# Reading a nanobody interface on a HicA toxin

An asparagine in a surface loop marked the centre of this site, offering hydrogen bonds through both its side chain and its backbone. It belonged to a bacterial HicA family toxin from a type II toxin-antitoxin system, and the binder was a nanobody of 122 residues. All structures and effects described here were predicted by a structural model, and none was verified by measurement.

Target sequence: MMRSKHPNKELEAAIRYAELHGWTVHMRPRGKTWGILVCPIKEHGNHLKSIHATPGRPENRAREIRRLVDRCKTETP

Starting nanobody: QVQLVESGGGLVQAGGSLRLSCAASGRSISLYNVGWFRQAPGKERDIVAAILMTDNDKYYADSVKGRFTISRDNAKNTVYLQMNSLKPEDTAVYYCNAYDTSGKTFEYGSSWGQGTQVTVSS

Here is the predicted structure of the unmutated complex.
Amino acid sequence: MMRSKHPNKELEAAIRYAELHGWTVHMRPRGKTWGILVCPIKEHGNHLKSIHATPGRPENRAREIRRLVDRCKTETP
Amino acid sequence: QVQLVESGGGLVQAGGSLRLSCAASGRSISLYNVGWFRQAPGKERDIVAAILMTDNDKYYADSVKGRFTISRDNAKNTVYLQMNSLKPEDTAVYYCNAYDTSGKTFEYGSSWGQGTQVTVSS
């Protein structure tokens, strides 16, 4: 099932990057949290990232997503 | 570096309750996603529940939804797992794990505690 796009283009791009690396998006129906990115590695069960709908610094949030995805690729379970 | 000590395990009859504690030192526990994992003999370590550092969002494995509750007490620097309606299949060593998804701590990798045994007799 296709998810809604994030309203911020830089965050949407970072989320798509995460999805290319196997991460999934769990949408949230209300509050500050738009969705949660979930790591595909079973042993990384608490590698979860909340994504806000209107972050104050979306460039920083997008960079954090990319770095987290890259870091998880190299971490031993 | 954060250091974690689990406690509260023990032997309990099916249907009983236990509360596990994950006490942190060295850093504030609020800087991390904290997860409870469990590992039974011959099985892989699996996520049970997690509480996220942002917005206090929570995650539960399907097998424990409605029975287990994760919570955080920042004043005590501790994360709890309240386990109700325990079943023999909940028998395992339970571990807590802290992971900084923001990079603010400059720690790389996860921090694990030593584990606490939970045994549920039928």

Residues are numbered sequentially along each chain, without an antibody numbering scheme. Each variant was compared with its parent, the best design up to that point.

In the starting model, that asparagine, target N46, was held by binder N33, F37 and N97. On one side, CDR2 lay across the target's strand residues I36, L48, S50 and H52. On the other, CDR3 reached target H47, L68, R71 and E75. Binder E44 and D46, both in the framework, formed salt bridges with target K42.

## CDR3 and the target's E75

K58L+Y99R+S110R was expected to enhance affinity and became the parent. Binder Y99 had packed against target H47, L68 and E75, with a hydrogen bond to E75. Arginine replaced that bond with a salt bridge, packed on target N46 and H47, and hydrogen-bonded to H47 and the H44 backbone. Binder S110 had only grazed H47, whereas R110 also paired with E75, lay against H44 and bonded to the backbone of target E43 and T76. In CDR2, L58 made a backbone hydrogen bond to target R28, which K58 had scarcely reached.

Long, positive side chains plausibly suited an acidic residue surrounded by backbone carbonyls, although the gain belonged to the three substitutions together.

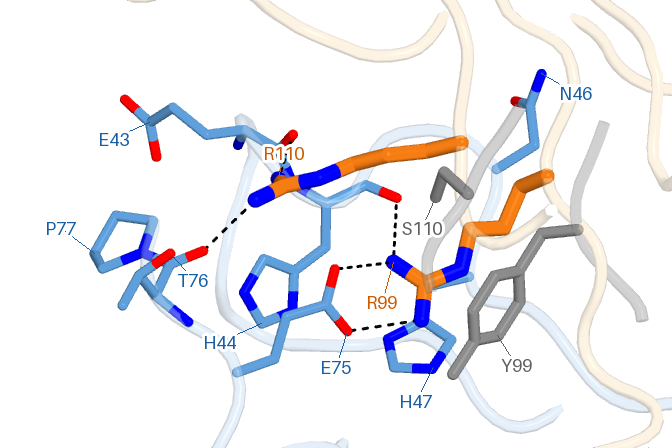
Y99R and S110R near target H44, H47 and E75, with old side chains in gray, new ones in orange and target residues in blue. Each close-up shows one of several predicted models, with close polar atoms joined by dashes; the text follows the consensus of the predictions, so the two can differ.

## CDR2, the strands and the N46 loop

With L52W+L58F+N97Y, affinity was expected to fall sharply, and the parent was kept. Binder L52 had rested on target L48, K49 and S50, binder L58 had bonded to R28, and binder N97 had hydrogen-bonded to both the side chain and backbone of target N46. The model could not place the variant reliably, so its new contacts were unknown. Three added aromatic rings may have crowded the interface.

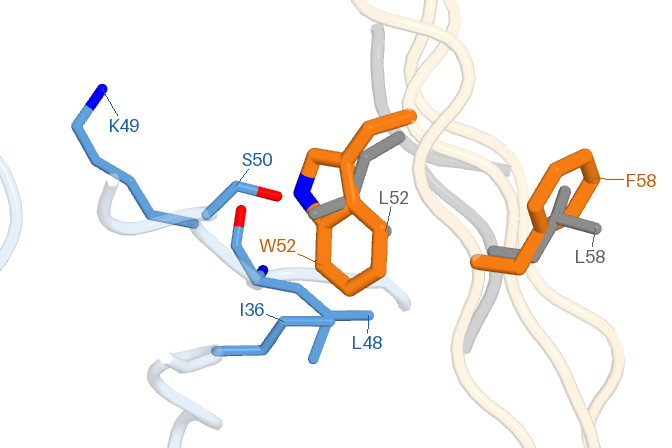
L52W and L58F, laid onto the parent's pose, beside target I36, L48, K49 and S50.

Y59W alone was also expected to reduce affinity greatly. The binder's CDR2 tyrosine had covered target H26, I36, V38 and L48 and hydrogen-bonded to H26. Tryptophan is aromatic too, but it is wider and lacks the hydroxyl. No trustworthy complex emerged, which suggested that aromatic character was not enough on this patch.

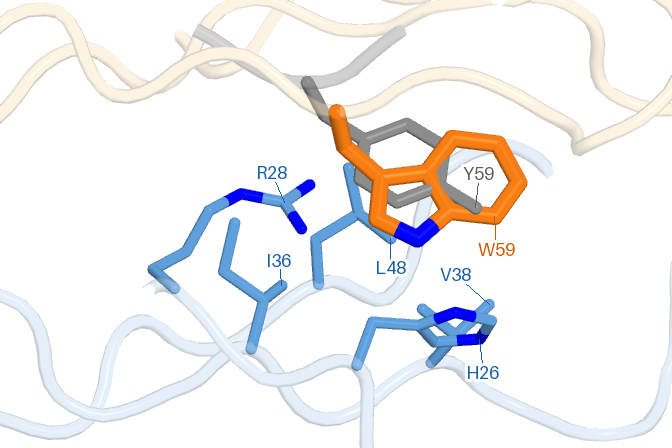
Y59W among target H26, R28, I36, V38 and L48.

A large loss of affinity was predicted for A50Q. Binder A50, in CDR2, had set its methyl group directly against target N46. The variant's binding position was uncertain, but a likely explanation was that the longer glutamine needed space already occupied by the target's loop.

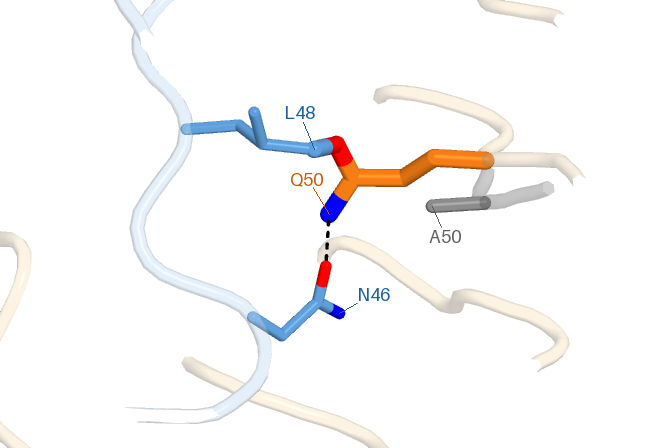
A50Q next to target N46 and L48.

L52N+G103D+R110Q was expected to weaken binding severely, with no dependable model of the complex. It put a polar amide where binder L52 had packed on the target's strand. It also added a negative charge at binder G103, whose backbone had bonded to target R71, and removed the positive charge that R110 had offered E75. Any of these might have been responsible.

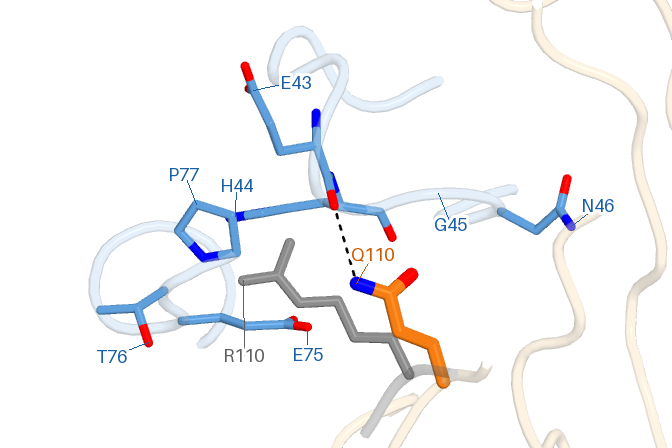
R110Q near target E43, H44, E75 and T76.

For V34N+A50W+D57R, the expectation was again much lower affinity. Binder V34, in CDR1, had been at the margin of target N46, A50 had packed against it, and binder D57 had hydrogen-bonded to target T33 and S50. The variant could not be positioned with confidence. Tryptophan may have been too large at position 50, as glutamine seemed to be, while arginine at 57 brought a positive charge towards target R28. Their effects could not be separated.

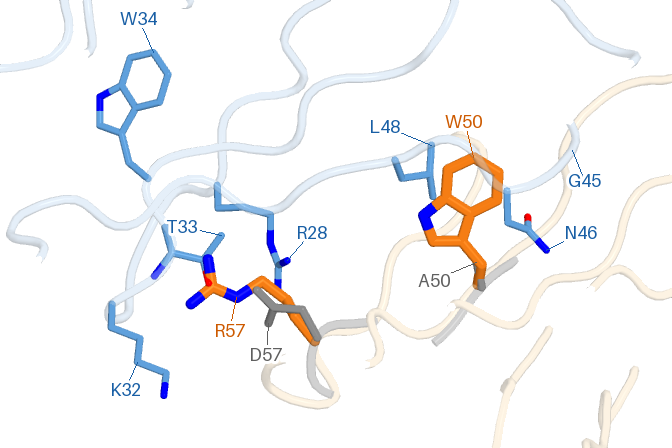
D57R and A50W, laid onto the parent's pose, near target R28, T33, N46 and L48.

## Around the target's H47 and L68

T101V was expected to enhance affinity and was carried forward. Binder T101, in CDR3, had packed on target H47. Valine kept that contact and also reached target L68. The two side chains have nearly the same shape, but valine carries a methyl where threonine has a hydroxyl. That probably made it a better neighbour for leucine without demanding more room.

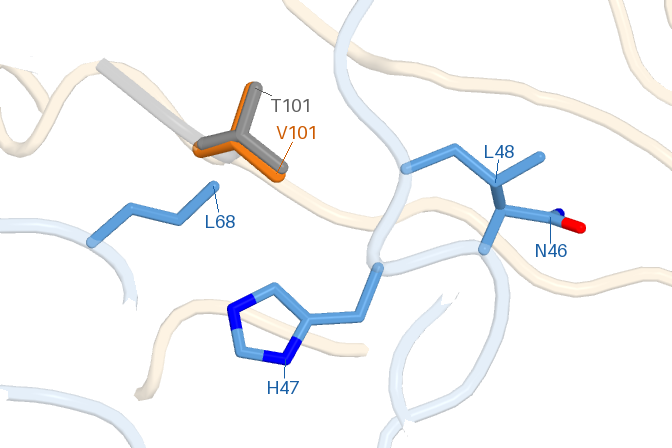
T101V beside target H47 and L68.

## The strand face from H26 to H52

V34A+L52F+Y59P was expected to reduce affinity substantially, and its binding arrangement remained unresolved. The substitutions shortened a binder residue near target N46, enlarged the one over L48, K49 and S50, and removed the ring that had covered H26, I36, V38 and L48. Proline could also have distorted the binder's backbone, so several explanations were open.

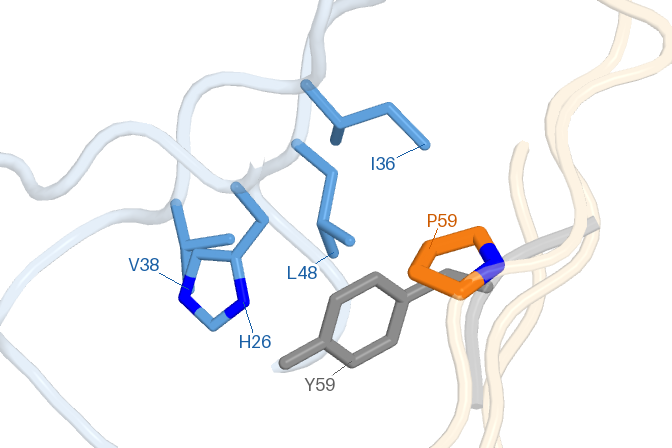
Y59P, laid onto the parent's pose, opposite target H26, I36, V38 and L48.

Y59H by itself brought a steep drop in expected affinity. Histidine offered a smaller, more polar ring, and the model found no convincing placement for the variant. This parent may have depended on the tyrosine's broad packing and its hydrogen bond to target H26.

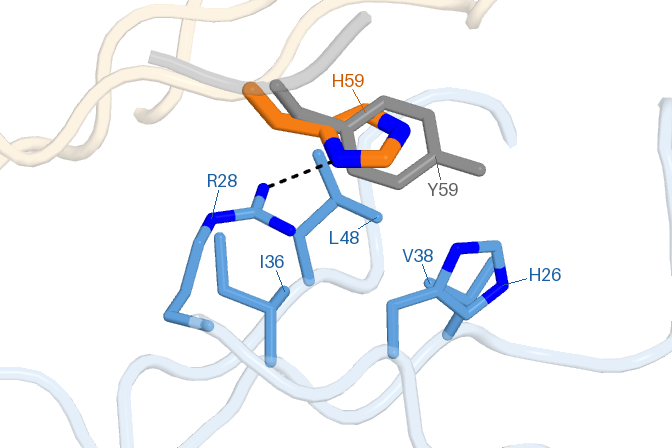
Y59H facing target H26, R28, I36, V38 and L48.

Affinity was expected to rise with V34I+L52V+D57T, which became the new parent. Binder I34 stayed at the fringe of target N46, and V52 only brushed L48 and S50, where leucine had packed. Binder T57 kept the aspartate's hydrogen bond and packing with target T33, gave up the bond to S50 and added packing on I36. Threonine's hydroxyl and methyl seemed suited to this partly polar, partly hydrophobic spot.

Elsewhere, binder Y59 lost its hydrogen bond to H26 and its contact with L48, and V101 no longer packed on L68. With so much given up, the contacts did not fully explain the improvement.

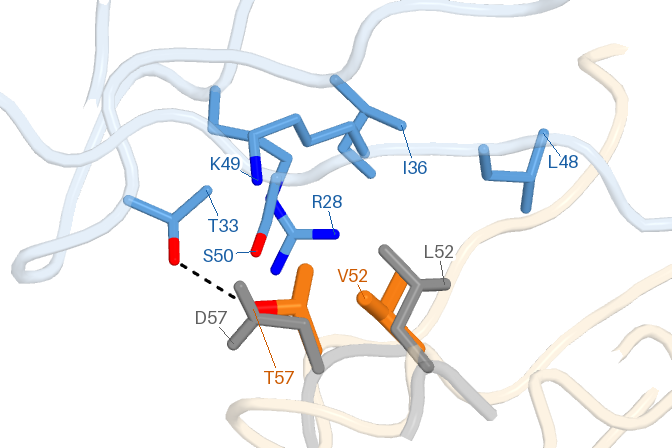
D57T and L52V near target T33, I36, L48 and S50.

D55N was expected to reduce affinity drastically. Binder D55, in CDR2, had hydrogen-bonded to target S50 and H52. Asparagine is almost the same size, but it is neutral and exchanges an accepting oxygen for a donating amide group. No reliable complex was obtained, suggesting that the site needed the carboxylate's charge or its arrangement of acceptors.

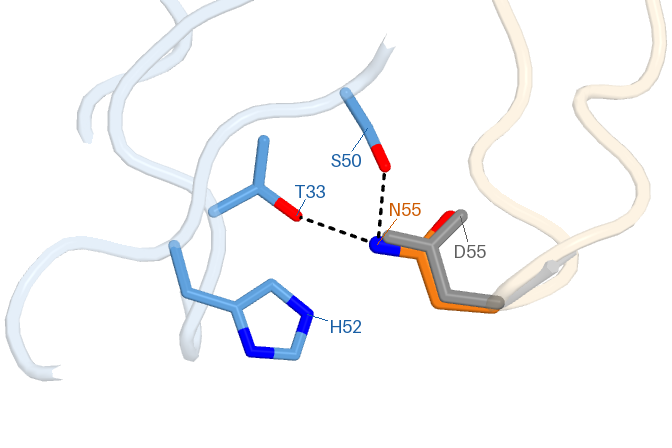
D55N near target T33, S50 and H52.

## Across the site from H26 to T76

Y59H+G103A+F106P was expected to enhance affinity, and all three substitutions were retained. Binder H59 packed on target H26 and I36 but lost the tyrosine's contact with V38. In CDR3, G103 had been only weakly in touch with target R71, and A103 had no lasting contact. P106 packed on target E75, whereas F106 had lacked a steady partner. The unchanged binder E107 now packed on E75 as well and hydrogen-bonded to the side chain and backbone of target T76.

Replacing a glycine and adding a proline may have steadied CDR3 in a useful shape. Histidine at 59 was accommodated here despite its earlier result, perhaps because the tyrosine had already lost its bond to H26, or because the CDR3 changes compensated. Nothing showed that histidine itself helped.

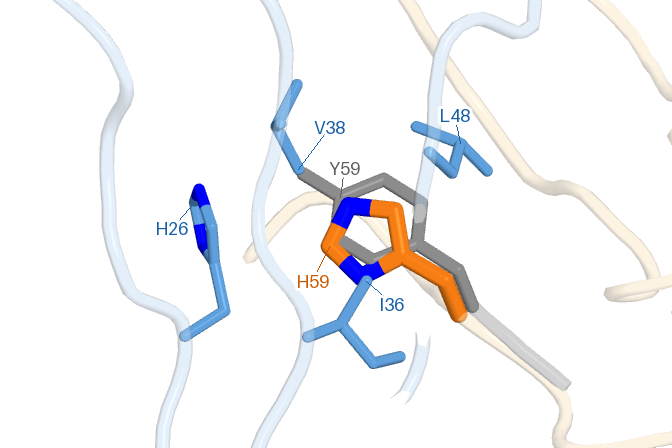
Y59H beside target H26, I36, V38 and L48.

## The loop from H44 to H47

D55Y+N97D+R99K was expected to lower affinity heavily and gave no credible binding geometry. It removed the binder carboxylate facing target S50 and H52, placed a negative charge against target N46, and shortened the basic side chain that had linked H44, H47 and E75. Losing D55 had already been costly alone, so the result said little about the other two substitutions.

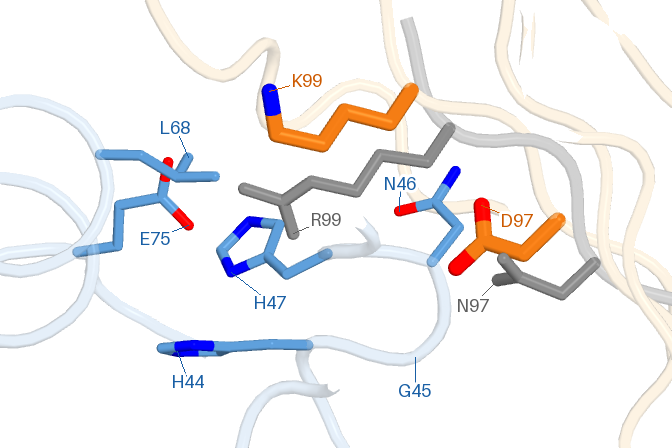
R99K and N97D near target H44, N46, H47 and E75.

N97Y on its own was expected to cause a large reduction in affinity. Here the complex could still be modelled. The binder's tyrosine packed on target H44, G45 and N46, bonded to the H44 backbone and kept its own backbone bond to N46. However, the asparagine's other hydrogen bonds to N46 disappeared. Binder F37 also lost its packing on N46, E107 on E75 and W112 on E43. The ring apparently disturbed a close polar fit, and its new contacts did not make up for that.

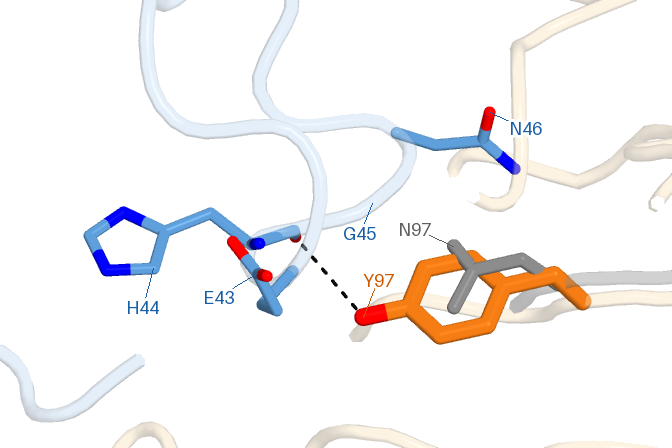
N97Y against target E43, H44, G45 and N46.

T57S+R99K+R110S was expected to reduce affinity, though less severely. Binder S57 kept the hydrogen bond to target T33 but lost threonine's packing on R28, T33 and I36. K99 packed along target H44, N46 and H47 without arginine's hydrogen bonds or salt bridge, and S110 merely skimmed E43, H44 and G45. Neither position now paired with target E75, and binder E107 lost its packing there. New packing by binder A50 on N46 and P106 on R71 evidently did not offset these combined losses.

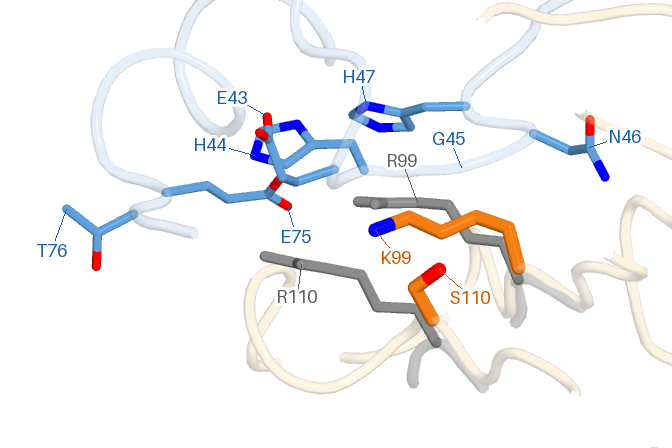
R99K and R110S near target E43, H44, H47, E75 and T76.

Much weaker binding was expected for V52R+R99S+P106A, whose complex could not be modelled with confidence. It put a long, charged residue where binder V52 had lightly touched target L48 and S50. Serine was presumably too short to reproduce R99's bonds to H44, H47 and E75, and alanine removed the proline that had packed on E75. No single cause could be assigned.

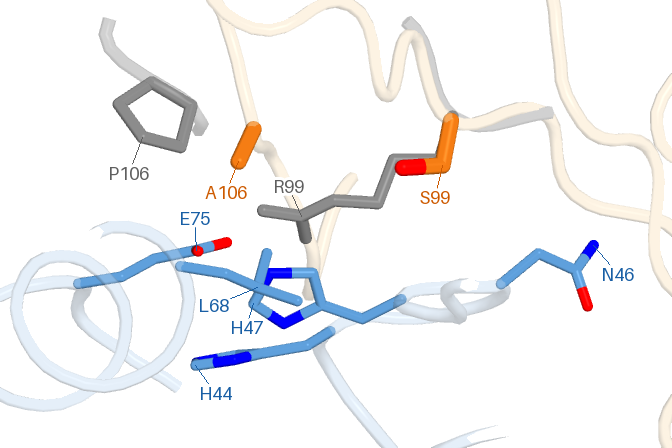
R99S and P106A, laid onto the parent's pose, near target H44, N46, H47 and E75.

## The whole interface

The best design combined V34I, L52V, D57T, K58L, Y59H, Y99R, T101V, G103A, F106P and S110R. It was expected to have far higher affinity than the starting nanobody, and its interface was modelled with confidence.

Final nanobody: QVQLVESGGGLVQAGGSLRLSCAASGRSISLYNIGWFRQAPGKERDIVAAIVMTDNTLHYADSVKGRFTISRDNAKNTVYLQMNSLKPEDTAVYYCNARDVSAKTPEYGRSWGQGTQVTVSS

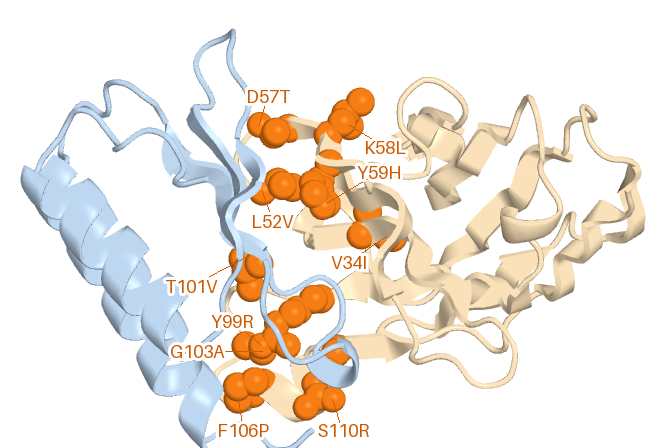
The final complex, with the target in pale blue, the binder in pale orange and side chains that differ from the start as orange spheres.

The predictions favored a close polar fit around target N46, provided by binder N33 and N97, with F37 alongside and a small residue at 50. They favored arginines at binder 99 and 110, able to pair with target E75 while bonding to nearby backbone. Binder P106 and E107 extended that patch, D46 paired with target K42, and valine was preferred to threonine at 101.

On the strands, the predictions favored aspartate at binder 55 for target S50 and H52, threonine at 57 for T33 and I36, and a modest aliphatic residue at 52. Position 59 took tyrosine or, in the right background, histidine. The changes to avoid were added bulk at binder 50 or 97, tryptophan at 59 and loss of the carboxylate at 55. Combinations that enlarged position 52 or removed either arginine were also disfavored.